Designing a minibinder against a Methanosarcina protein adenylyltransferase

The target is a protein adenylyltransferase from Methanosarcina, or possibly one domain of it.

Target sequence: MKEIIGIFGSYARGEEKEGSDIDVLVRFGEGASLFELVGLGDYLEDLFGISVDVVSERALHPMMKDDVLRELVPV

Starting binder: PSRSMRKQLYKLALVLLQRTPSKRIAMKIANAVIKLAKMVDPGLAKRVEKIKKKLDKIPDTPKGKKKIRKVIKEIIKVKKKLINLLN

All structures and outcomes here are computed predictions, and none has been confirmed by experiment.

Round 1. The starting binder, which is the first parent, receives A13L and K35V, and predicted affinity decreases sharply. In helix 1, L13 meets target F48 as alanine did. In helix 2, V35 stays against target L47 but lacks the lysine's hydrogen bond to the backbone of target D46. Leucine may be too bulky for the space beside F48, although this round cannot separate the two substitutions.

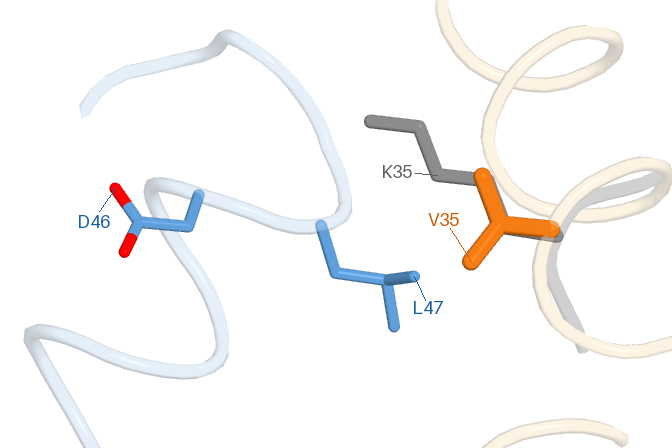
Binder K35V beside target D46 and L47, with the old side chain in gray, the new one in orange and target residues in blue. The close-ups each come from a single predicted structure, whose polar contacts are dashed; the text goes by what most predictions agree on, which may be fewer bonds.

Round 2. L16I with A30K is predicted to impair binding. The parent's L16, in helix 1, nestles among target I7, Y11, I22 and F48, and isoleucine keeps all but Y11. Position 30 has no lasting contact as either residue. Elsewhere, binder L12 and I29 gain hydrophobic contacts, while Q8 leaves target E3 and K35 loses its hydrogen bond. These mixed changes point to no single cause.

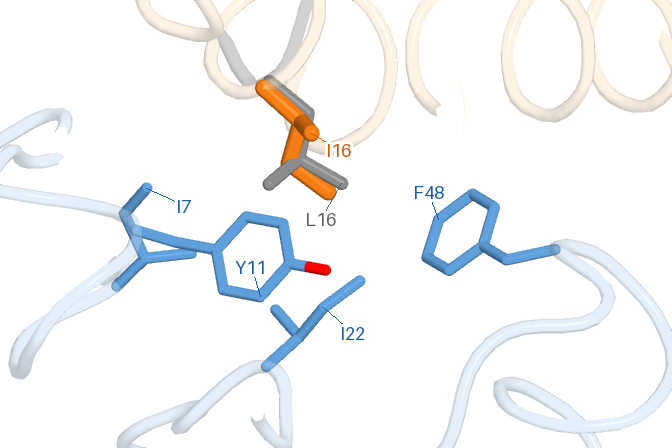
Binder L16I among target I7, Y11, I22 and F48.

Round 3. With L9I and T20R, the design scores below the parent. In helix 1, I9 holds on to target Y43 but trades L47 for L44. In the following loop, R20 reaches target G14 and replaces threonine's hydrogen bond to target E16 with a salt bridge. Binder L16 also loses target Y11, and K35 its hydrogen bond. A new charge pair evidently does not ensure a predicted gain when other contacts shift too.

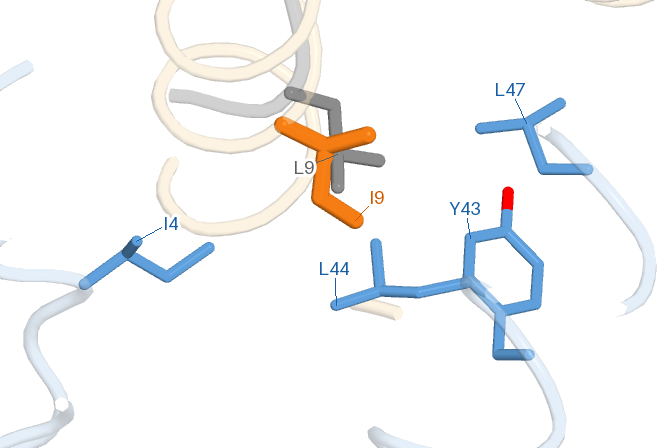
Binder L9I with target I4, Y43, L44 and L47.

Round 4. L36S alone brings a large predicted loss. In the parent, L36 of helix 2 lies against target L47, whereas the variant cannot be placed on the target with confidence. Small, polar serine probably leaves a hydrophobic surface uncovered, and it may also weaken the binder's helix.

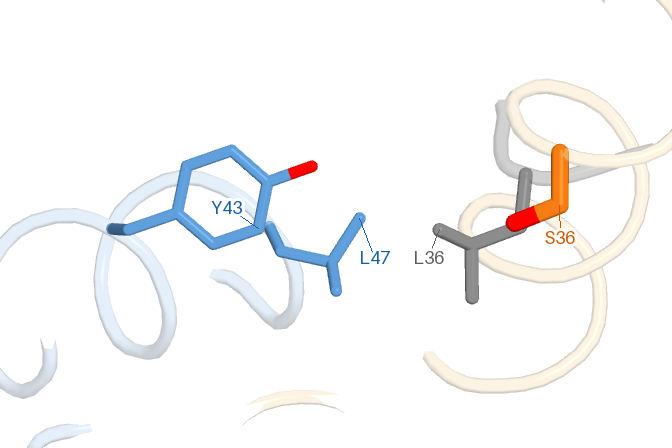
Binder L36S, overlaid on the parent's pose, near target Y43 and L47.

Round 5. Q8T and K35E leave predicted affinity about unchanged. Binder Q8, in helix 1, touches target E3 and hydrogen-bonds to the backbone of target I4, while threonine simply rests against I4. E35 loses the bond to the target D46 backbone and only grazes L47, and binder L12 loses target L44. Unless the substitutions offset each other, neither hydrogen bond seems essential. The parent is kept.

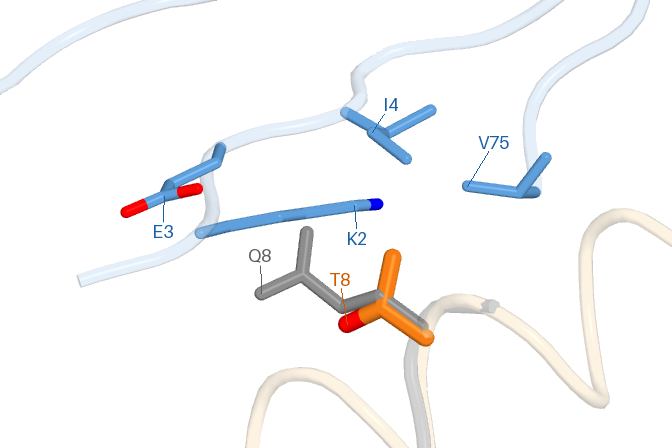
Binder Q8T beside target K2, E3, I4 and V75.

Round 6. The pair R24K and K35L scores level with the parent, which again stays. Early in helix 2, K24 forms a salt bridge with target E18, where arginine only made contact, and binder P21 now touches target E16. L35 merely brushes target L47 and has no bond to D46. Position 35 again looks tolerant, making A13L the likelier source of the loss in round 1.

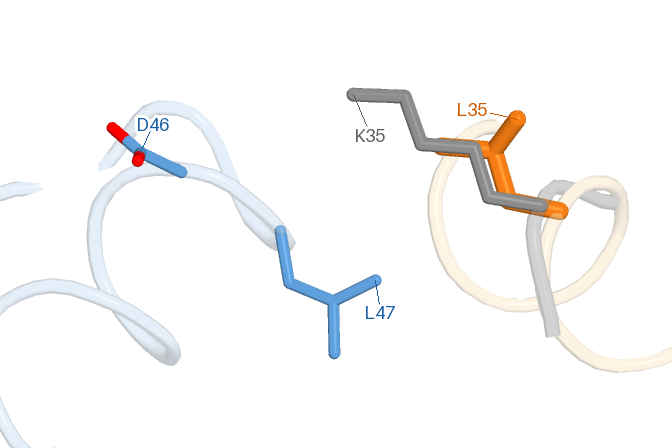
Binder K35L next to target D46 and L47.

Round 7. A13R is predicted to bind far worse. The parent's alanine sits directly against target F48, and with arginine no reliable complex emerges. A long, charged side chain is probably hard to accommodate where a methyl group meets the ring. Together with A13L, this suggests that position 13 has little spare room.

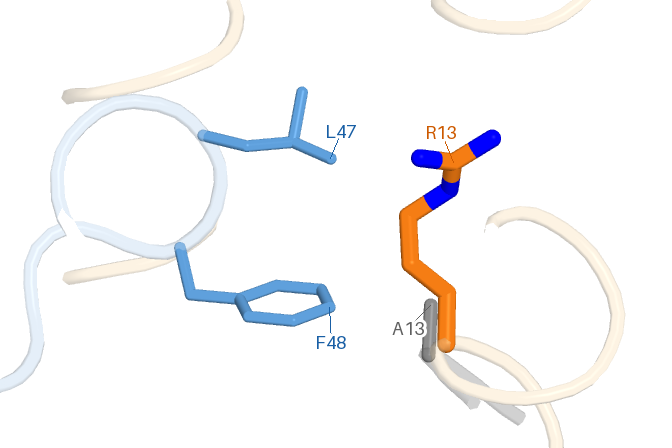
Binder A13R with target L47 and F48.

Round 8. Substituting A32L in helix 2 causes a steep fall in predicted affinity. Binder A32 touches target L47 and F48, but the variant's placement is too uncertain for its contacts to be read. Leucine suits these neighbours chemically, so size is the probable difficulty. Alanine may be what lets the helix approach closely.

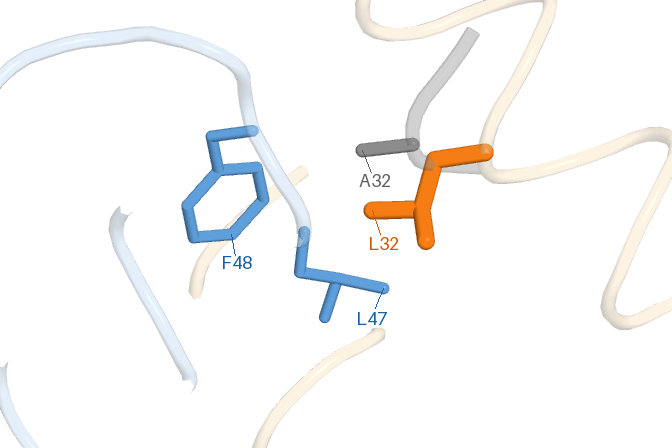
Binder A32L with target L47 and F48.

Round 9. S22N, in the loop between helices 1 and 2, is predicted to improve binding. Neither serine nor asparagine holds a steady contact with the target here, though nearby binder R24 gains a salt bridge to target E18. An effect on loop shape is plausible, but direct contacts do not explain the gain. This variant becomes the parent.

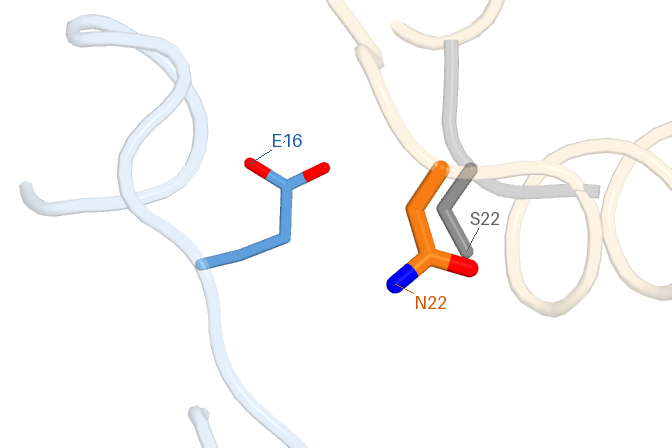
Binder S22N near target E16.

Round 10. Combining K11Y, A13V and R19L in helix 1 gives a large predicted loss. Y11, V13 and L19 of the binder still touch target V75, F48 and V73, respectively. Leucine, however, cannot make arginine's hydrogen bond to the backbone of target A12, and binder Q8 and R24 also lose polar contacts. The missing A12 bond and the extra bulk at position 13 are both candidates, and neither is isolated.

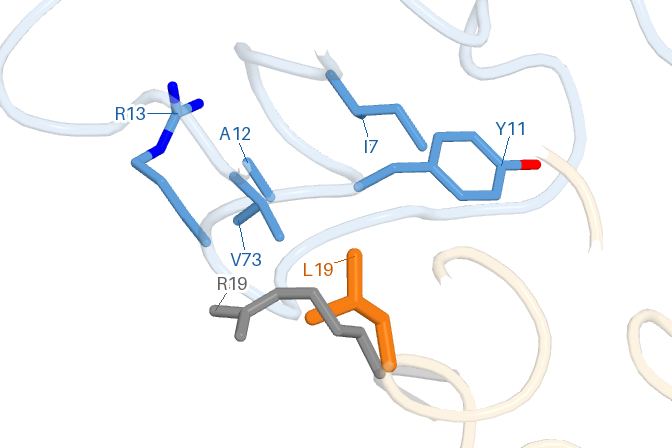
Binder R19L among target I7, Y11, A12, R13 and V73.

Round 11. A design carrying M5F and T20N scores far below the parent. Before the change, binder M5 in helix 1 leans on target K2, and T20 only skims target E16. Afterwards there is no dependable model of the complex, so contacts cannot show whether the rigid aromatic ring, the altered loop or both are responsible.

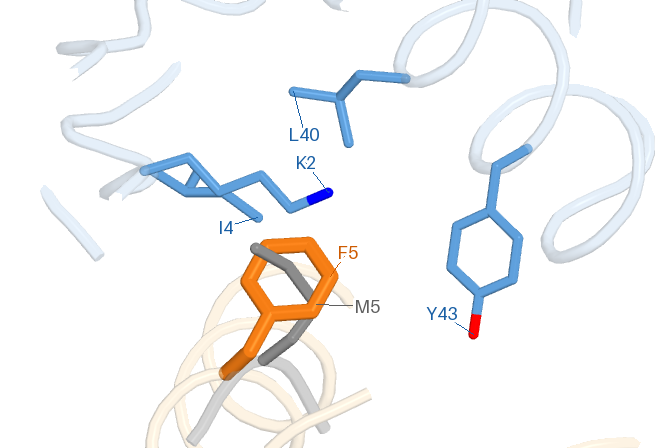
Binder M5F near target K2, I4, L40 and Y43.

Round 12. L16I is now tried alone, and predicted affinity decreases. Isoleucine keeps target I22 and F48 but loses I7. Binder L12 gains target I4, while Q8 loses a hydrogen bond to the target K2 backbone and R24 its salt bridge to target E18. Isoleucine branches closer to the backbone than leucine, and that shape seems to fit less well in this particular parent.

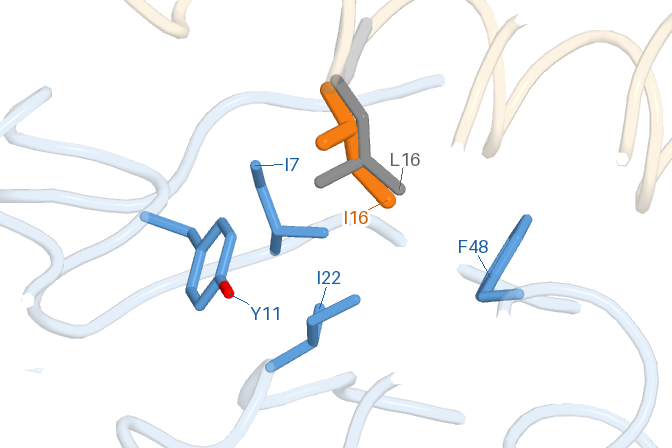
Binder L16I with target I7, Y11, I22 and F48 around it.

Round 13. T20N by itself is predicted to impair binding severely. Threonine makes only glancing contact with target E16, yet the asparagine variant has no trustworthy position on the target. So light a contact does not explain so large a loss, and the loop's conformation in this parent may matter more. T20N could thus account for round 11, leaving the effect of M5F unknown.

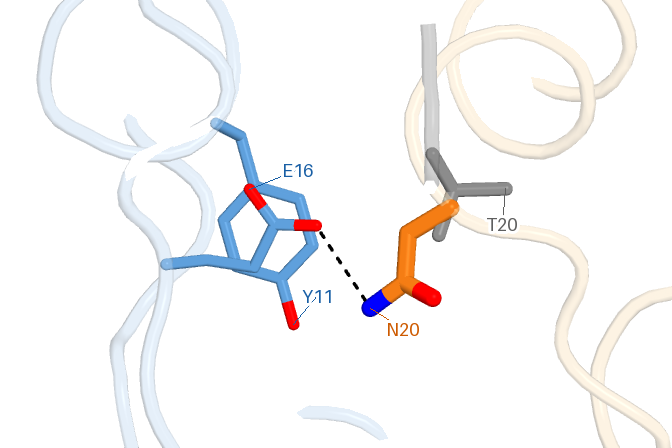
Binder T20N beside target Y11 and E16.

Round 14. Y10L together with L16I yields a large predicted gain. Position 10, in helix 1, has no steady target contact before or after. I16 touches target Y11 in place of I7 and retains I22 and F48. Binder L12 adds target I4 and T20 settles against target Y11 and E16, while Q8 and R24 lose contacts. Only Y10L distinguishes this design from that of round 12, so it earns the credit in this setting, perhaps by changing how the binder's own helices fit together. Both substitutions pass into the new parent.

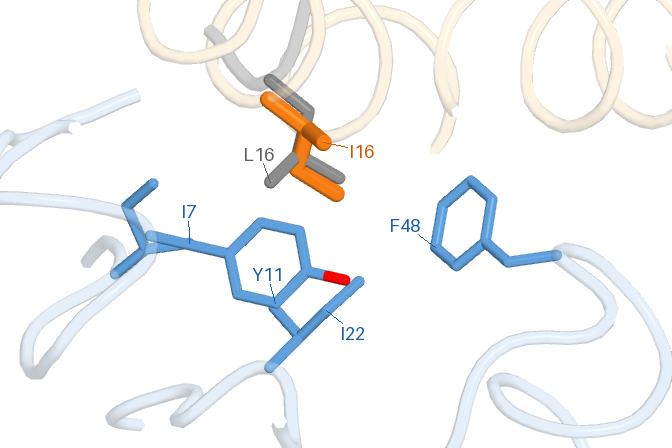
Binder L16I facing target I7, Y11, I22 and F48.

Round 15. With L12Q and R19P, the design is predicted to bind much worse. The parent's L12 fills a hydrophobic patch of target I4, L44, F48 and V75, while R19 bonds to the target A12 backbone and touches V73. No convincing bound arrangement is found for the variant. Glutamine brings a polar amide to that patch, and proline both removes the hydrogen-bonding side chain and tends to disrupt helices, so either could be responsible.

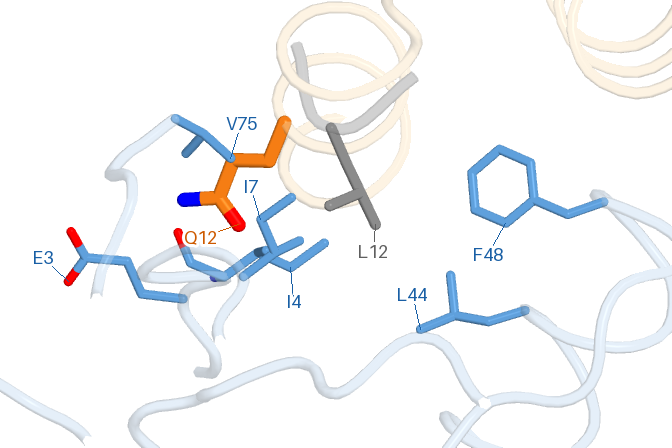
Binder L12Q, overlaid on the parent's pose, among target E3, I4, I7, L44, F48 and V75.

Round 16. Predicted affinity drops steeply with V15P, K35R and L36I. P15 keeps target I7 and V73 but loses V75. R35 adds a salt bridge to target D46, and I36 still meets target L47. Despite some gains around the loop, binder L12 loses target L44, A13 loses target F48, and N22 loses a hydrogen bond that it makes to target E16 in this parent. The pattern would fit proline distorting helix 1, though the other substitutions may contribute.

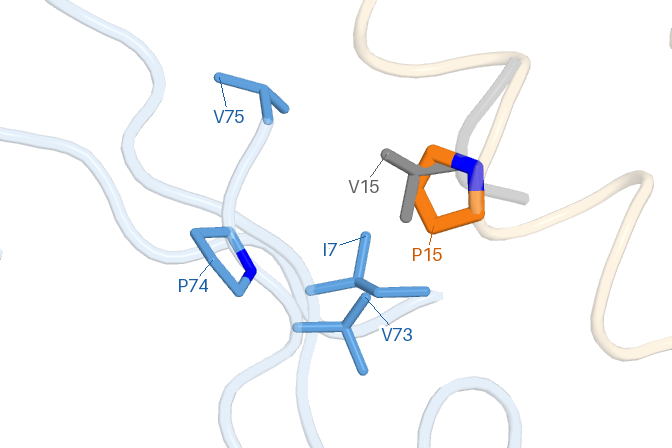
Binder V15P with target I7, V73, P74 and V75.

Round 17. T20N, N31D and I76Q arrive together, and predicted affinity increases. N20 preserves threonine's contacts with target Y11 and E16 and adds a hydrogen bond to the Y11 backbone. Positions 31, in helix 2, and 76, in helix 4, have no lasting target contact in either design. The new bond may help, but T20N was strongly unfavorable in round 13, so its effect appears to depend on the substitutions inherited from round 14, on its companions here, or on both. All three are carried forward.

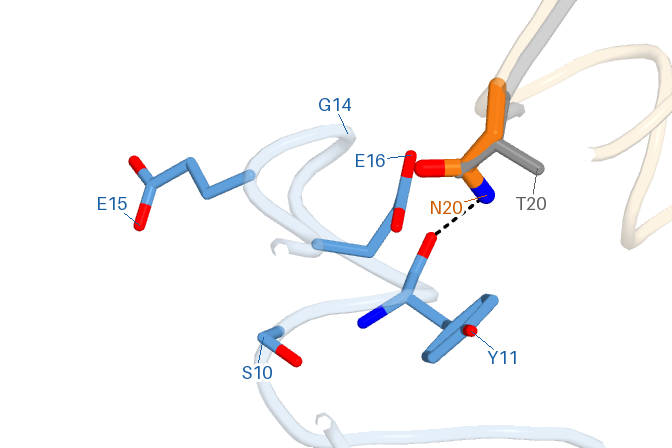
Binder T20N near target S10, Y11, G14, E15 and E16.

Round 18. The I25V variant scores below the parent. I25, in helix 2, touches target Y11 and E16, and the shorter valine reaches only Y11. Binder I16 and N20 both lose contact with that tyrosine, including N20's hydrogen bond, although N22 gains a backbone hydrogen bond to target E16. Isoleucine's extra methyl group may help seat the whole region around Y11.

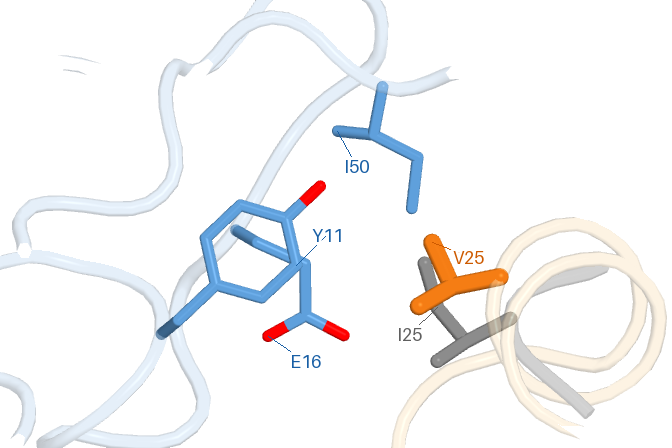
Binder I25V beside target Y11, E16 and I50.

Round 19. V15W produces a large predicted loss. Valine fits among target I7, V73 and V75, whereas the tryptophan variant cannot be positioned reliably. The site is hydrophobic, but the indole ring is probably too big for it.

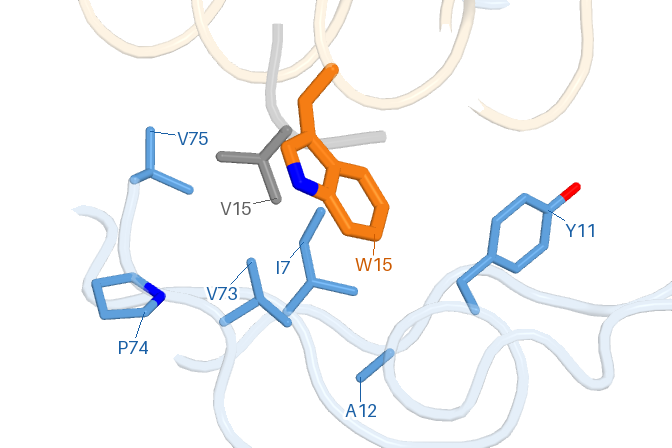
Binder V15W among target I7, Y11, A12, V73, P74 and V75.

The best design is that of round 17. It carries Y10L, L16I, T20N, S22N, N31D and I76Q, has a confidently modelled interface, and is predicted to bind far better than the starting binder.

Final binder: PSRSMRKQLLKLALVILQRNPNKRIAMKIADAVIKLAKMVDPGLAKRVEKIKKKLDKIPDTPKGKKKIRKVIKEIQKVKKKLINLLN

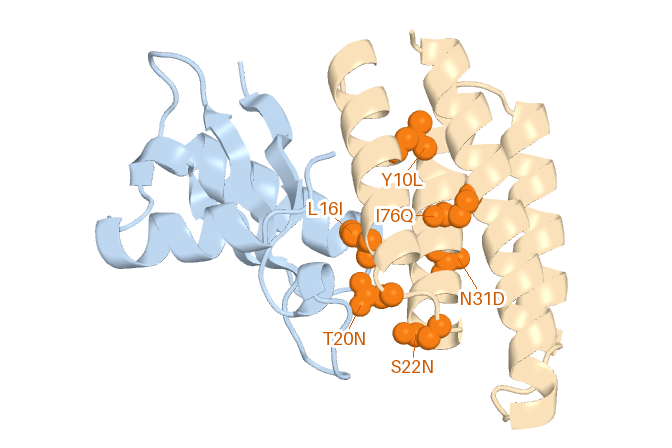
The final complex, with the target in pale blue, the binder in pale orange and side chains that differ from the start as orange spheres.

For this target, the predictions favor a closely fitted hydrophobic face on helices 1 and 2. Medium-sized aliphatic side chains at binder positions 9, 12, 15, 16, 25, 29 and 36 cover target I4, I7, Y11, I22, Y43, L44, L47, F48, V73 and V75. Alanine is favored at positions 13 and 32, where the helices meet target F48.

Around that face, the favored design places polar side chains against the target's backbone and acidic groups. Binder R19 and N20 bond to the backbone of target A12 and Y11, respectively, and binder N22 and R24 engage target E16. Positions 8, 24 and 35 appear more forgiving. Residues without direct contact, such as L10, can matter greatly, and I16 and N20 are supported only in combination with other substitutions.

The predictions argue against added bulk at positions 13, 15 and 32, a shorter side chain at 25, and a small polar one at 36. Less directly, since these were tried only alongside other substitutions, they also disfavor a polar residue at 12 and proline within helix 1.